Researcher: How does a binder grip a surface where charged carboxylates sit among greasy side chains? That is the problem on this bacterial DUF2695 domain-containing protein.

The target sequence is: MPLSRELFFDLFDFLDVELEYQACQDDFLLTRTFLEEHNVDVETVRDFLEANGAYCDCEVLFNVAERFEE

The starting nanobody is: EVQLVESGGGLVQPGGSLRLSCAASGGTISDGWIGWFRQAPGKEREFVAAIRSSVGSTAYADSVKGRFTISADNSKNTAYLQMNSLKPEDTAVYYCAKYRRSGSFDWGQGTLVTVSS

Backbone model:
């Protein structure tokens, strides 16, 4: 995994809140914002996100988070 | 914690319409994202649509944009998925889900939708 499980959980919770205020733009805008605040380039995570069915912020929250559920 | 009960599934012809309902209890639908996933036989479960009814924000998978509409009635604590222009590839068990936190969801039992001529 390109991030710790804990950082992914923080990302999902960030998106949960931020998508209330900003519509998904069919891109990784919010995900990039979160990762940059943690000194992570979204390009180091992109392949993992796309492999888990995410091509935008809403899919990160819904498809990728669902894959983390056991 | 939140109990979710789906209804409205059934058999429909291609081009037809169905409306799914997800009644929630043990919590309110207005305090987070509630929506729908689906799973076709032999495939991974995939996101379909979600709504955050406190502000009316919605999200849709590309495969259903323009055909499906998610809505909520907070007074009935119920989310709805209006499915129009149905295709055989929409055949799946549809699950209502509510995001909690840290990658966890509450799930309903599923309702079967079959699109077949």
């Amino acid at each position: 995994m390109p991030l710790s499980r804990e950082l992914f959980f923080d990302l999902f919770d960030f998106l949960d809140v931020e998508l209330e205020y900003q519509a998904c733009q069919d891109d990784f805008l919010l995900t990039r914002t979160f990762l940059e605040e943690h000194n992570v380039d979204v390009e180091t995570v992109r392949d993992f996100l796309e492999a888990n069915g995410a091509y935008c912020d809403c899919e990160v929250l819904f498809n990728v988070a669902e894959r983390f559920e056991e | 914690e939140v109990q979710l009960v789906e209804s409205g599934g059934g058999l429909v012809q291609p081009g037809g319409s169905l409306r799914l309902s997800c009644a929630a209890s043990g919590g309110t639908i207005s305090d987070g994202w509630i929506g729908w996933f689906r799973q076709a036989p032999g495939k991974e479960r995939e996101f379909v649509a979600a709504i955050r009814s406190s502000v009316g924000s919605t999200a849709y998978a590309d495969s259903v944009k323009g055909r499906f509409t998610i809505s909520a009635d907070n007074s009935k604590n119920t989310a709805y998925l209006q499915m129009n222009s149905l295709k055989p590839e929409d055949t799946a068990v549809y699950y209502c889900a509510k995001y909690r936190r840290s990658g966890s969801f509450d799930w309903g039992q599923g309702t079967l939708v079959t699109v077949s001529s």

Modeller: The site is mostly helical, mixing acids such as Asp13, Asp16 and Glu20 with hydrophobic Phe9, Phe12, Leu19 and Phe62. All structures and outcomes here are computed predictions, not measurements. Nanobody numbering is sequential, and every mutation is in the binder.

Researcher: Is Arg101 to Tyr with Ser102 to Tyr, both in CDR3, an upgrade?

Modeller: No, more of a predicted sidegrade. A salt bridge and a side-chain hydrogen bond to target Asp13 go, while Tyr102 packs against Phe9 and Asp13. The starting design remains the incumbent, our best so far.

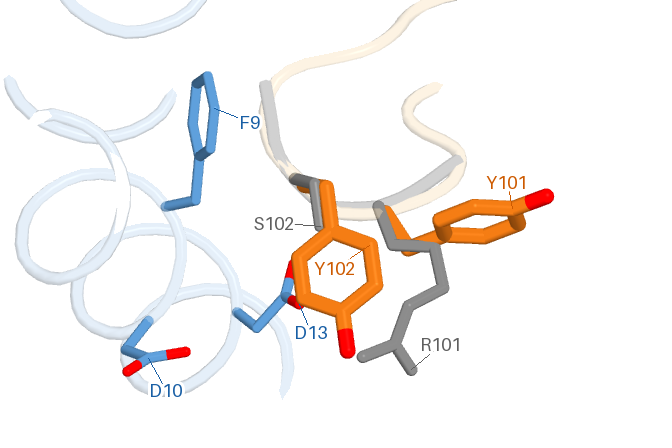
Arg101 to Tyr and Ser102 to Tyr near target Phe9 and Asp13, with old side chains gray, new ones orange and target residues blue. In every panel, a dashed line is a polar contact in that particular model; the text goes by what most predictions agree on, which may be fewer bonds.

Researcher: Should I expect Ser102 to Thr with Phe105 to Tyr to change binding?

Modeller: Yes, expect it to worsen. Phe105, in CDR3, originally lies against target Phe62, Ala65, Glu66 and Glu69. The mutant cannot be placed reliably, so the cause stays open.

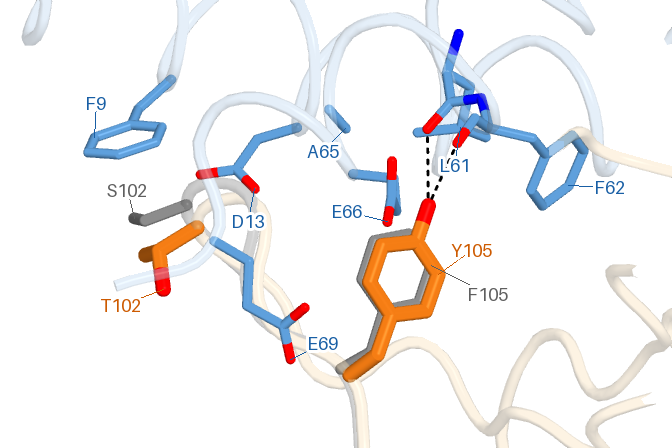
Ser102 to Thr and Phe105 to Tyr near target Asp13 and Phe62.

Researcher: Sort Gly103 to Met with Phe105 to Leu: stronger binder, weaker, or no change?

Modeller: Much weaker, as modelled. Gly103 only grazes target Phe9, Phe12, Ala65 and Glu69. The pair adds bulk there and removes a neighbouring ring, but no trustworthy structure shows which matters.

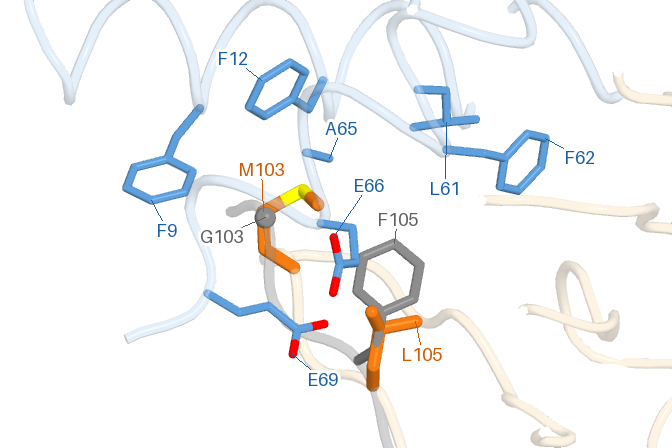
Gly103 to Met and Phe105 to Leu near target Phe12 and Phe62.

Researcher: Does binding survive Ser102 to Met with Gly103 to Tyr intact?

Modeller: No, it is predicted to weaken. Tyr103 reaches target Phe9 and Phe12, but Met102 loses serine's hydrogen bonds to Asp13. Binder Trp33 and Arg52 also lose their bonds to the target's Asp16 backbone, suggesting that added bulk shifts the fit.

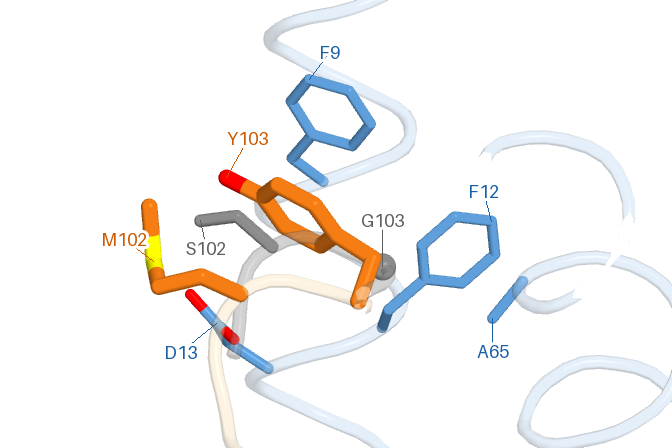
Ser102 to Met and Gly103 to Tyr near target Phe9 and Asp13.

Researcher: Rate Tyr99 to Glu with Arg101 to Tyr: helps, hurts, or neutral?

Modeller: It hurts, by prediction. Tyr99, in CDR3, hydrogen-bonds to target Asp13 and packs against Asp16 and Leu61. Glu99 instead brings negative charge near Asp16, a plausible repulsion, though the Arg101 salt bridge disappears too.

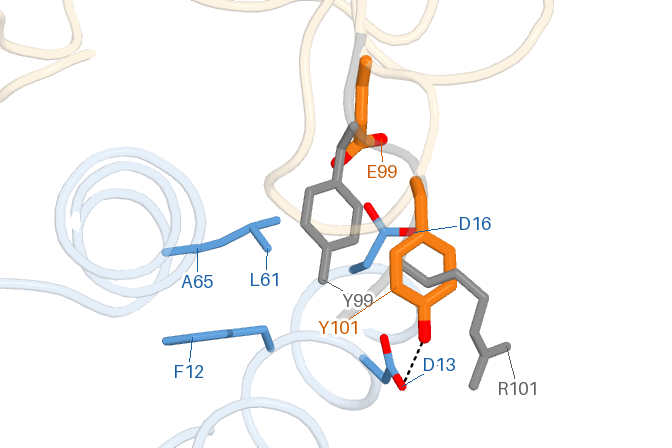
Tyr99 to Glu and Arg101 to Tyr near target Asp13 and Asp16.

Researcher: Will the target be bound less tightly after Arg101 to Leu?

Modeller: No, about equally tightly in the prediction. Simple packing replaces the salt bridge to target Asp13, so that charge pair seems dispensable.

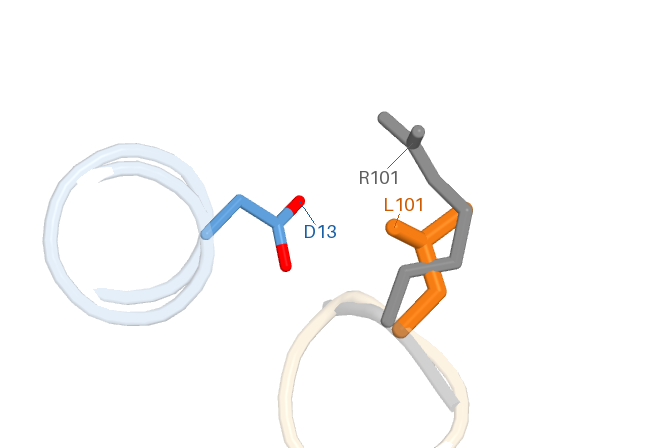
Arg101 to Leu beside target Asp13.

Researcher: Is Phe105 to Trp an upgrade?

Modeller: No, a predicted downgrade. The larger ring keeps target Phe62 and Glu69 but loses Ala65 and Glu66, so it probably fits this surface less well.

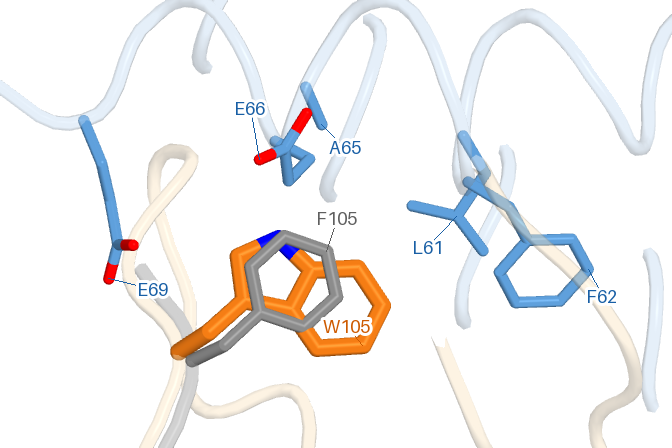
Phe105 to Trp near target Phe62, Ala65, Glu66 and Glu69.

Researcher: Should I expect Trp33 to Ser with Ser102 to Leu to change binding?

Modeller: Expect it to stay about intact. In CDR1, Ser33 keeps target Phe62 but gives up tryptophan's contacts with Asp16 and Leu19. Leu102 retains Phe9 packing and the backbone bond to Asp13. Binder Arg52 now reaches Leu19, perhaps compensating.

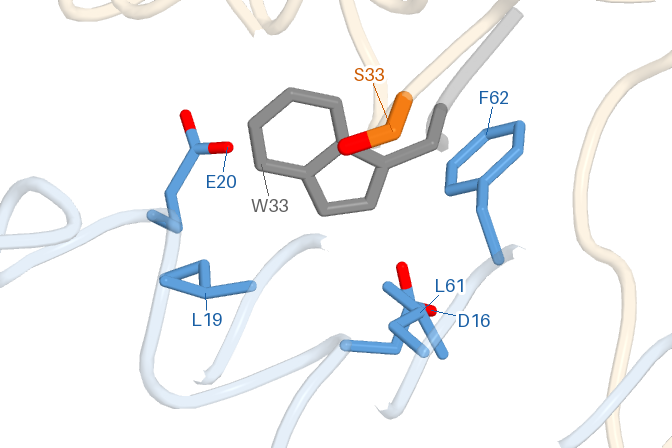
Trp33 to Ser near target Asp16, Leu19 and Phe62.

Researcher: Which bin for Phe105 to His: stronger, weaker, or no change?

Modeller: Weaker predicted binder. Histidine hydrogen-bonds to target Glu69 but leaves Phe62 and Ala65. A smaller, polar ring apparently cannot replace that hydrophobic packing.

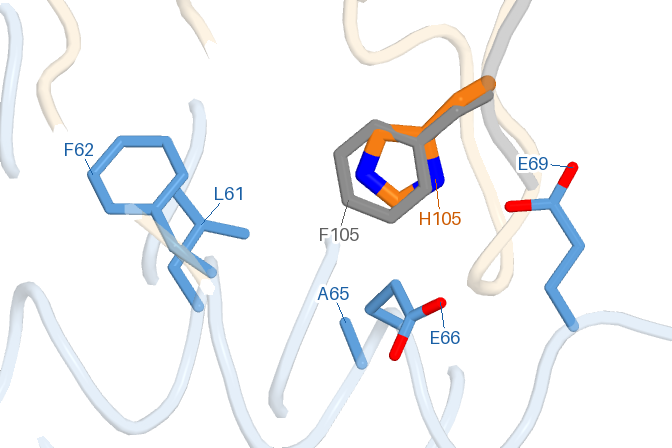
Phe105 to His near target Phe62, Ala65 and Glu69.

Researcher: Does binding survive Ala59 to Leu with Gly103 to Ala intact?

Modeller: Yes, and it is predicted to improve. In CDR2, Leu59 extends alanine's contact with target Cys58 to Leu19 and Phe62. Ala103 settles against Phe9, Phe12 and Ala65, which glycine only brushes. Both plausibly fill hydrophobic gaps, though their shares cannot be separated. This mutant becomes the incumbent.

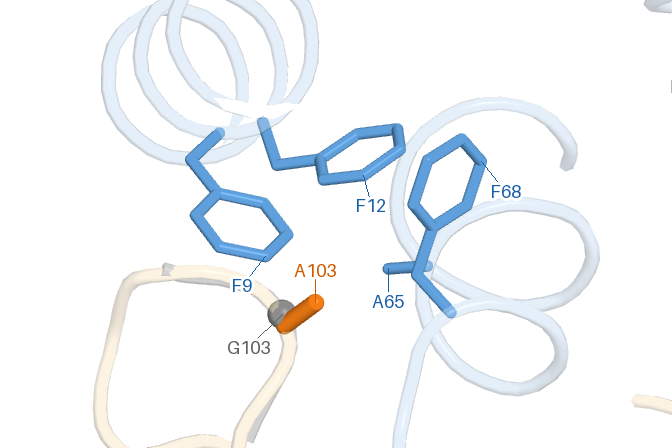
Gly103 to Ala near target Phe9, Phe12, Ala65 and Phe68.

Researcher: How do you rate Arg101 to Lys?

Modeller: Neutral, as computed. In this incumbent arginine only skims target Asp13, and lysine does likewise.

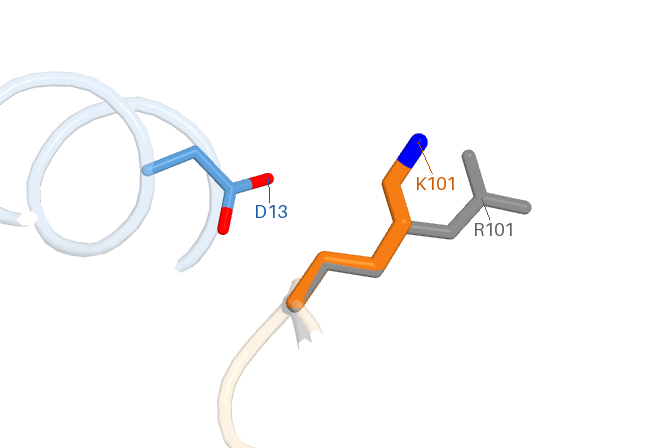
Arg101 to Lys beside target Asp13.

Researcher: Will the target be bound less tightly after Ser54 to Ala with Phe105 to Arg?

Modeller: Yes, far less tightly by prediction, with no dependable binding arrangement. Ser54, in CDR2, has only slight contact with target Glu20, so I suspect the loss of Phe105's packing, though the pair cannot establish that.

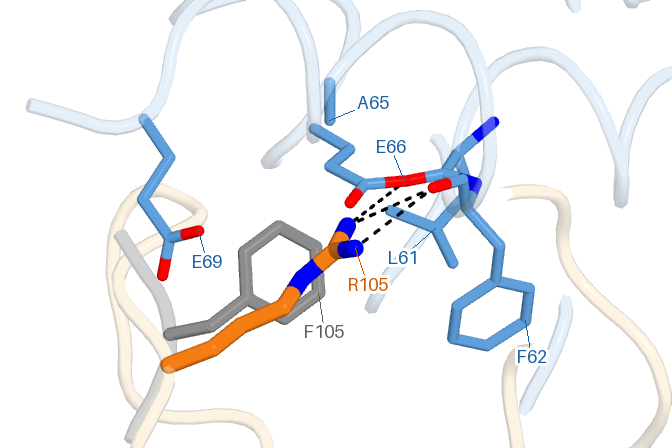
Phe105 to Arg near target Phe62, Glu66 and Glu69.

Researcher: Is Val55 to Ser an upgrade?

Modeller: Yes, a predicted upgrade. This CDR2 valine merely packs against target Glu20. Serine keeps that contact and adds a hydrogen bond, its hydroxyl presumably suiting the acid better. It joins the incumbent.

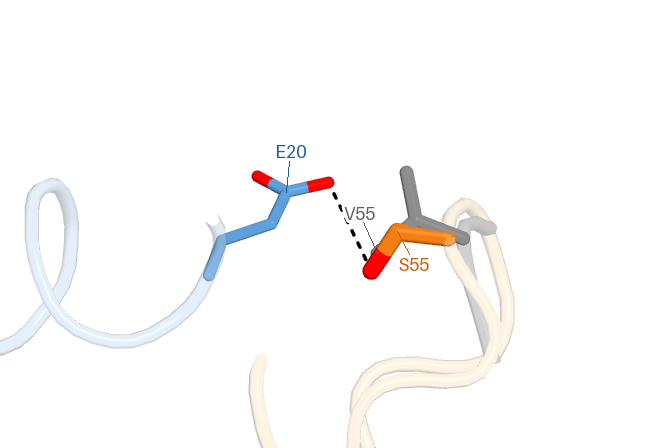
Val55 to Ser beside target Glu20.

Researcher: Should I expect Trp33 to Val with Ser57 to Gly to change binding?

Modeller: Yes, expect it to get much worse. Val33 keeps only target Phe62, dropping Asp16, Leu19 and Glu20, while Gly57 in CDR2 loses the hydrogen bond to Glu20's backbone. The Ser33 mutant tolerates similar losses, so contacts alone don't explain the drop.

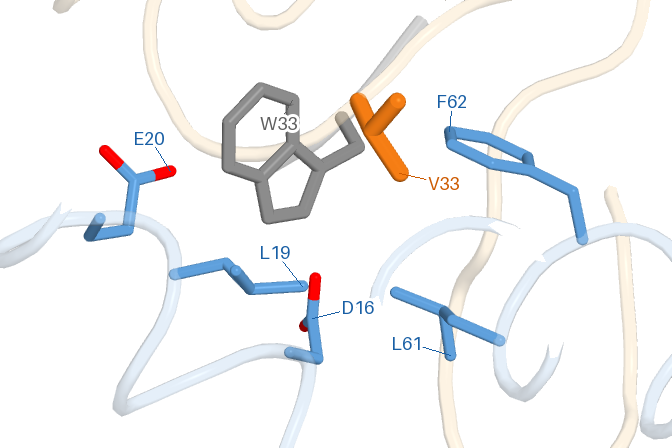
Trp33 to Val near target Asp16, Leu19, Glu20 and Phe62.

Researcher: Sort Ala103 to Trp: stronger, weaker, or no change?

Modeller: A much weaker predicted binder. Alanine nestles among target Phe9, Phe12, Ala65 and Phe68. Tryptophan loses the last two and touches Asp13 instead, while binder bonds to the Asp16 backbone break. The recess looks too small for it.

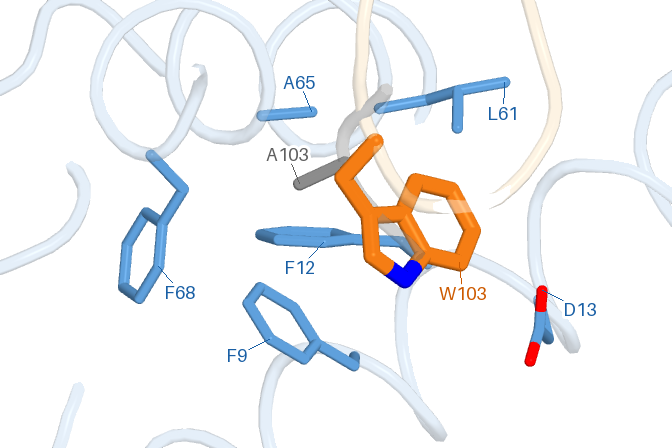
Ala103 to Trp near target Phe9, Phe12, Ala65 and Phe68.

Researcher: Does binding survive Ser102 to Trp with Phe105 to His intact?

Modeller: No, modelled binding weakens greatly. Trp102 packs against target Phe9 and Asp13 but loses the backbone hydrogen bond. His105 contacts Phe62 and Glu66 while leaving Ala65 and Glu69. Histidine is unfavorable alone, so tryptophan's share is uncertain.

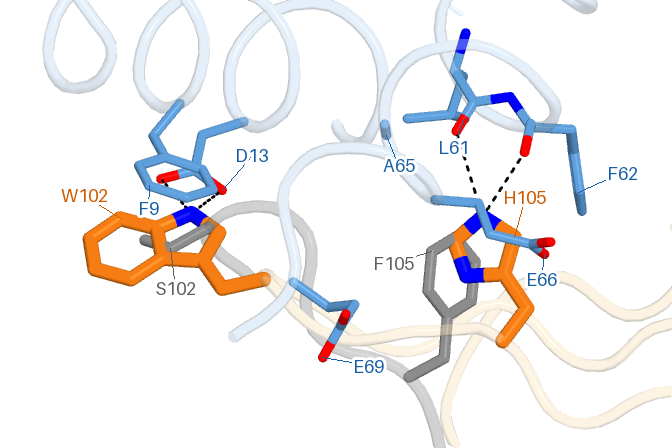
Ser102 to Trp and Phe105 to His near target Asp13 and Glu69.

Researcher: Does Leu59 to His help, hurt, or do neither?

Modeller: It is predicted to hurt. Histidine keeps target Leu19 and Cys58 but trades Phe62 for Ala23 and Cys24. Leucine probably suits this hydrophobic patch better than a polar ring.

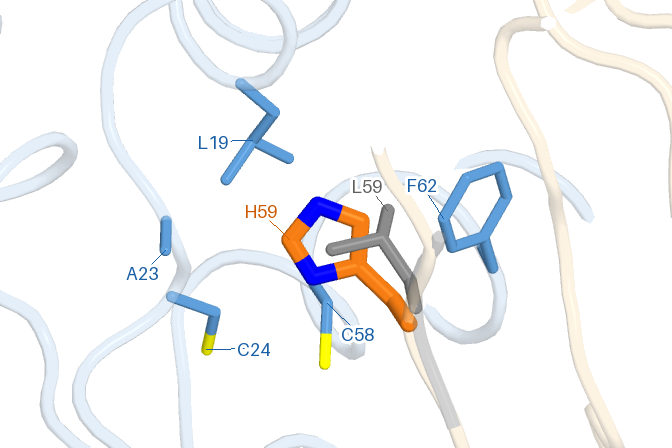
Leu59 to His near target Leu19, Cys58 and Phe62.

Researcher: Will the target be bound less tightly after Tyr99 to Lys?

Modeller: No, far more tightly in the prediction. Tyrosine's packing and hydrogen bond to target Asp13 go, and lysine only lightly touches Asp16, Leu61, Phe62 and Ala65. Direct contacts don't explain the gain. Positive charge may complement the acidic surroundings, which would also fit the Glu99 mutant. Lys99 enters the incumbent.

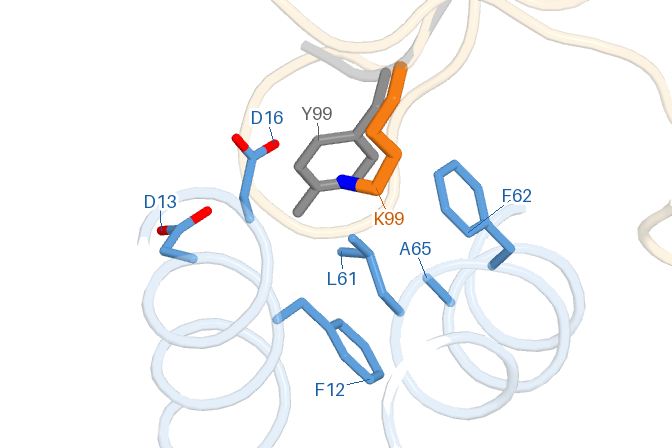
Tyr99 to Lys near target Asp13, Asp16 and Leu61.

Researcher: Is Ser55 to Glu an upgrade?

Modeller: No, a predicted downgrade. Glutamate still packs against target Glu20 but replaces a hydrogen bond with likely charge repulsion. Binder Ser54 loses its bond to Glu20 too.

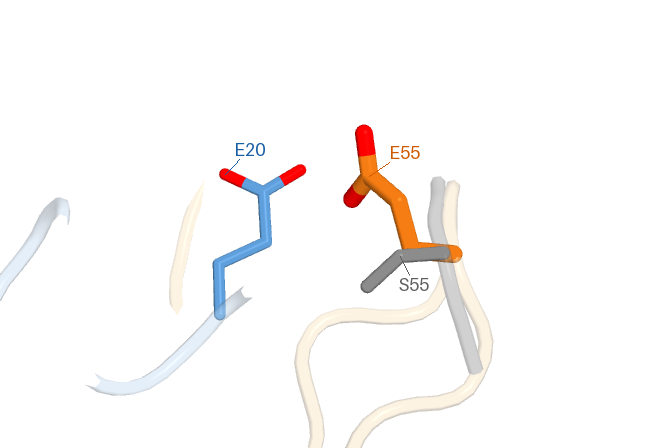
Ser55 to Glu beside target Glu20.

Researcher: Which design is best overall?

Modeller: The one carrying Val55 to Ser, Ala59 to Leu, Tyr99 to Lys and Gly103 to Ala. It is predicted to bind far better than the start, with a confidently modelled interface.

Its sequence is: EVQLVESGGGLVQPGGSLRLSCAASGGTISDGWIGWFRQAPGKEREFVAAIRSSSGSTLYADSVKGRFTISADNSKNTAYLQMNSLKPEDTAVYYCAKKRRSASFDWGQGTLVTVSS

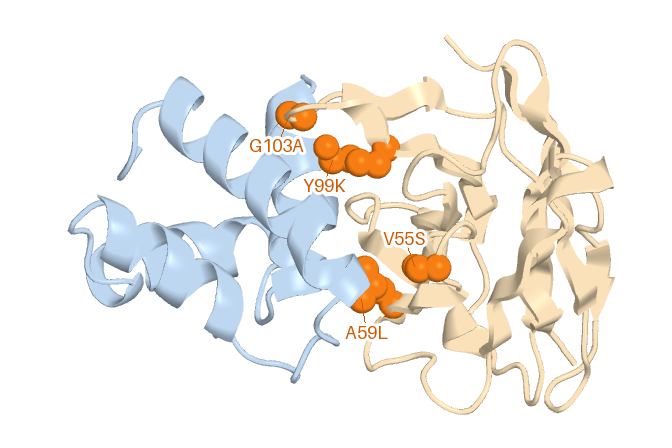
The final complex, with the target pale blue, the binder pale orange and the changed side chains as orange spheres.

Researcher: What does this target want from a binder?

Modeller: The predictions favor closely fitted hydrophobic packing bordered by partners for the acids. Target Phe62 is central, surrounded by binder Trp33, Phe37, Phe47, Ala50, Leu59 and Phe105. Every mutant replacing Phe105 fares worse, leucine beats histidine at 59, and alanine fits the aromatic recess at 103.

For the acids, they favor serine at 55 and lysine at 99. Binder Arg52 pairs with target Asp16 and Glu20, and Arg45 with Glu66, while Trp107 hydrogen-bonds to Glu69, though those three are never varied. Position 101 is permissive. Avoid bulk at 103, larger or more polar rings at 105, and negative charge facing target Glu20 or, probably, Asp16.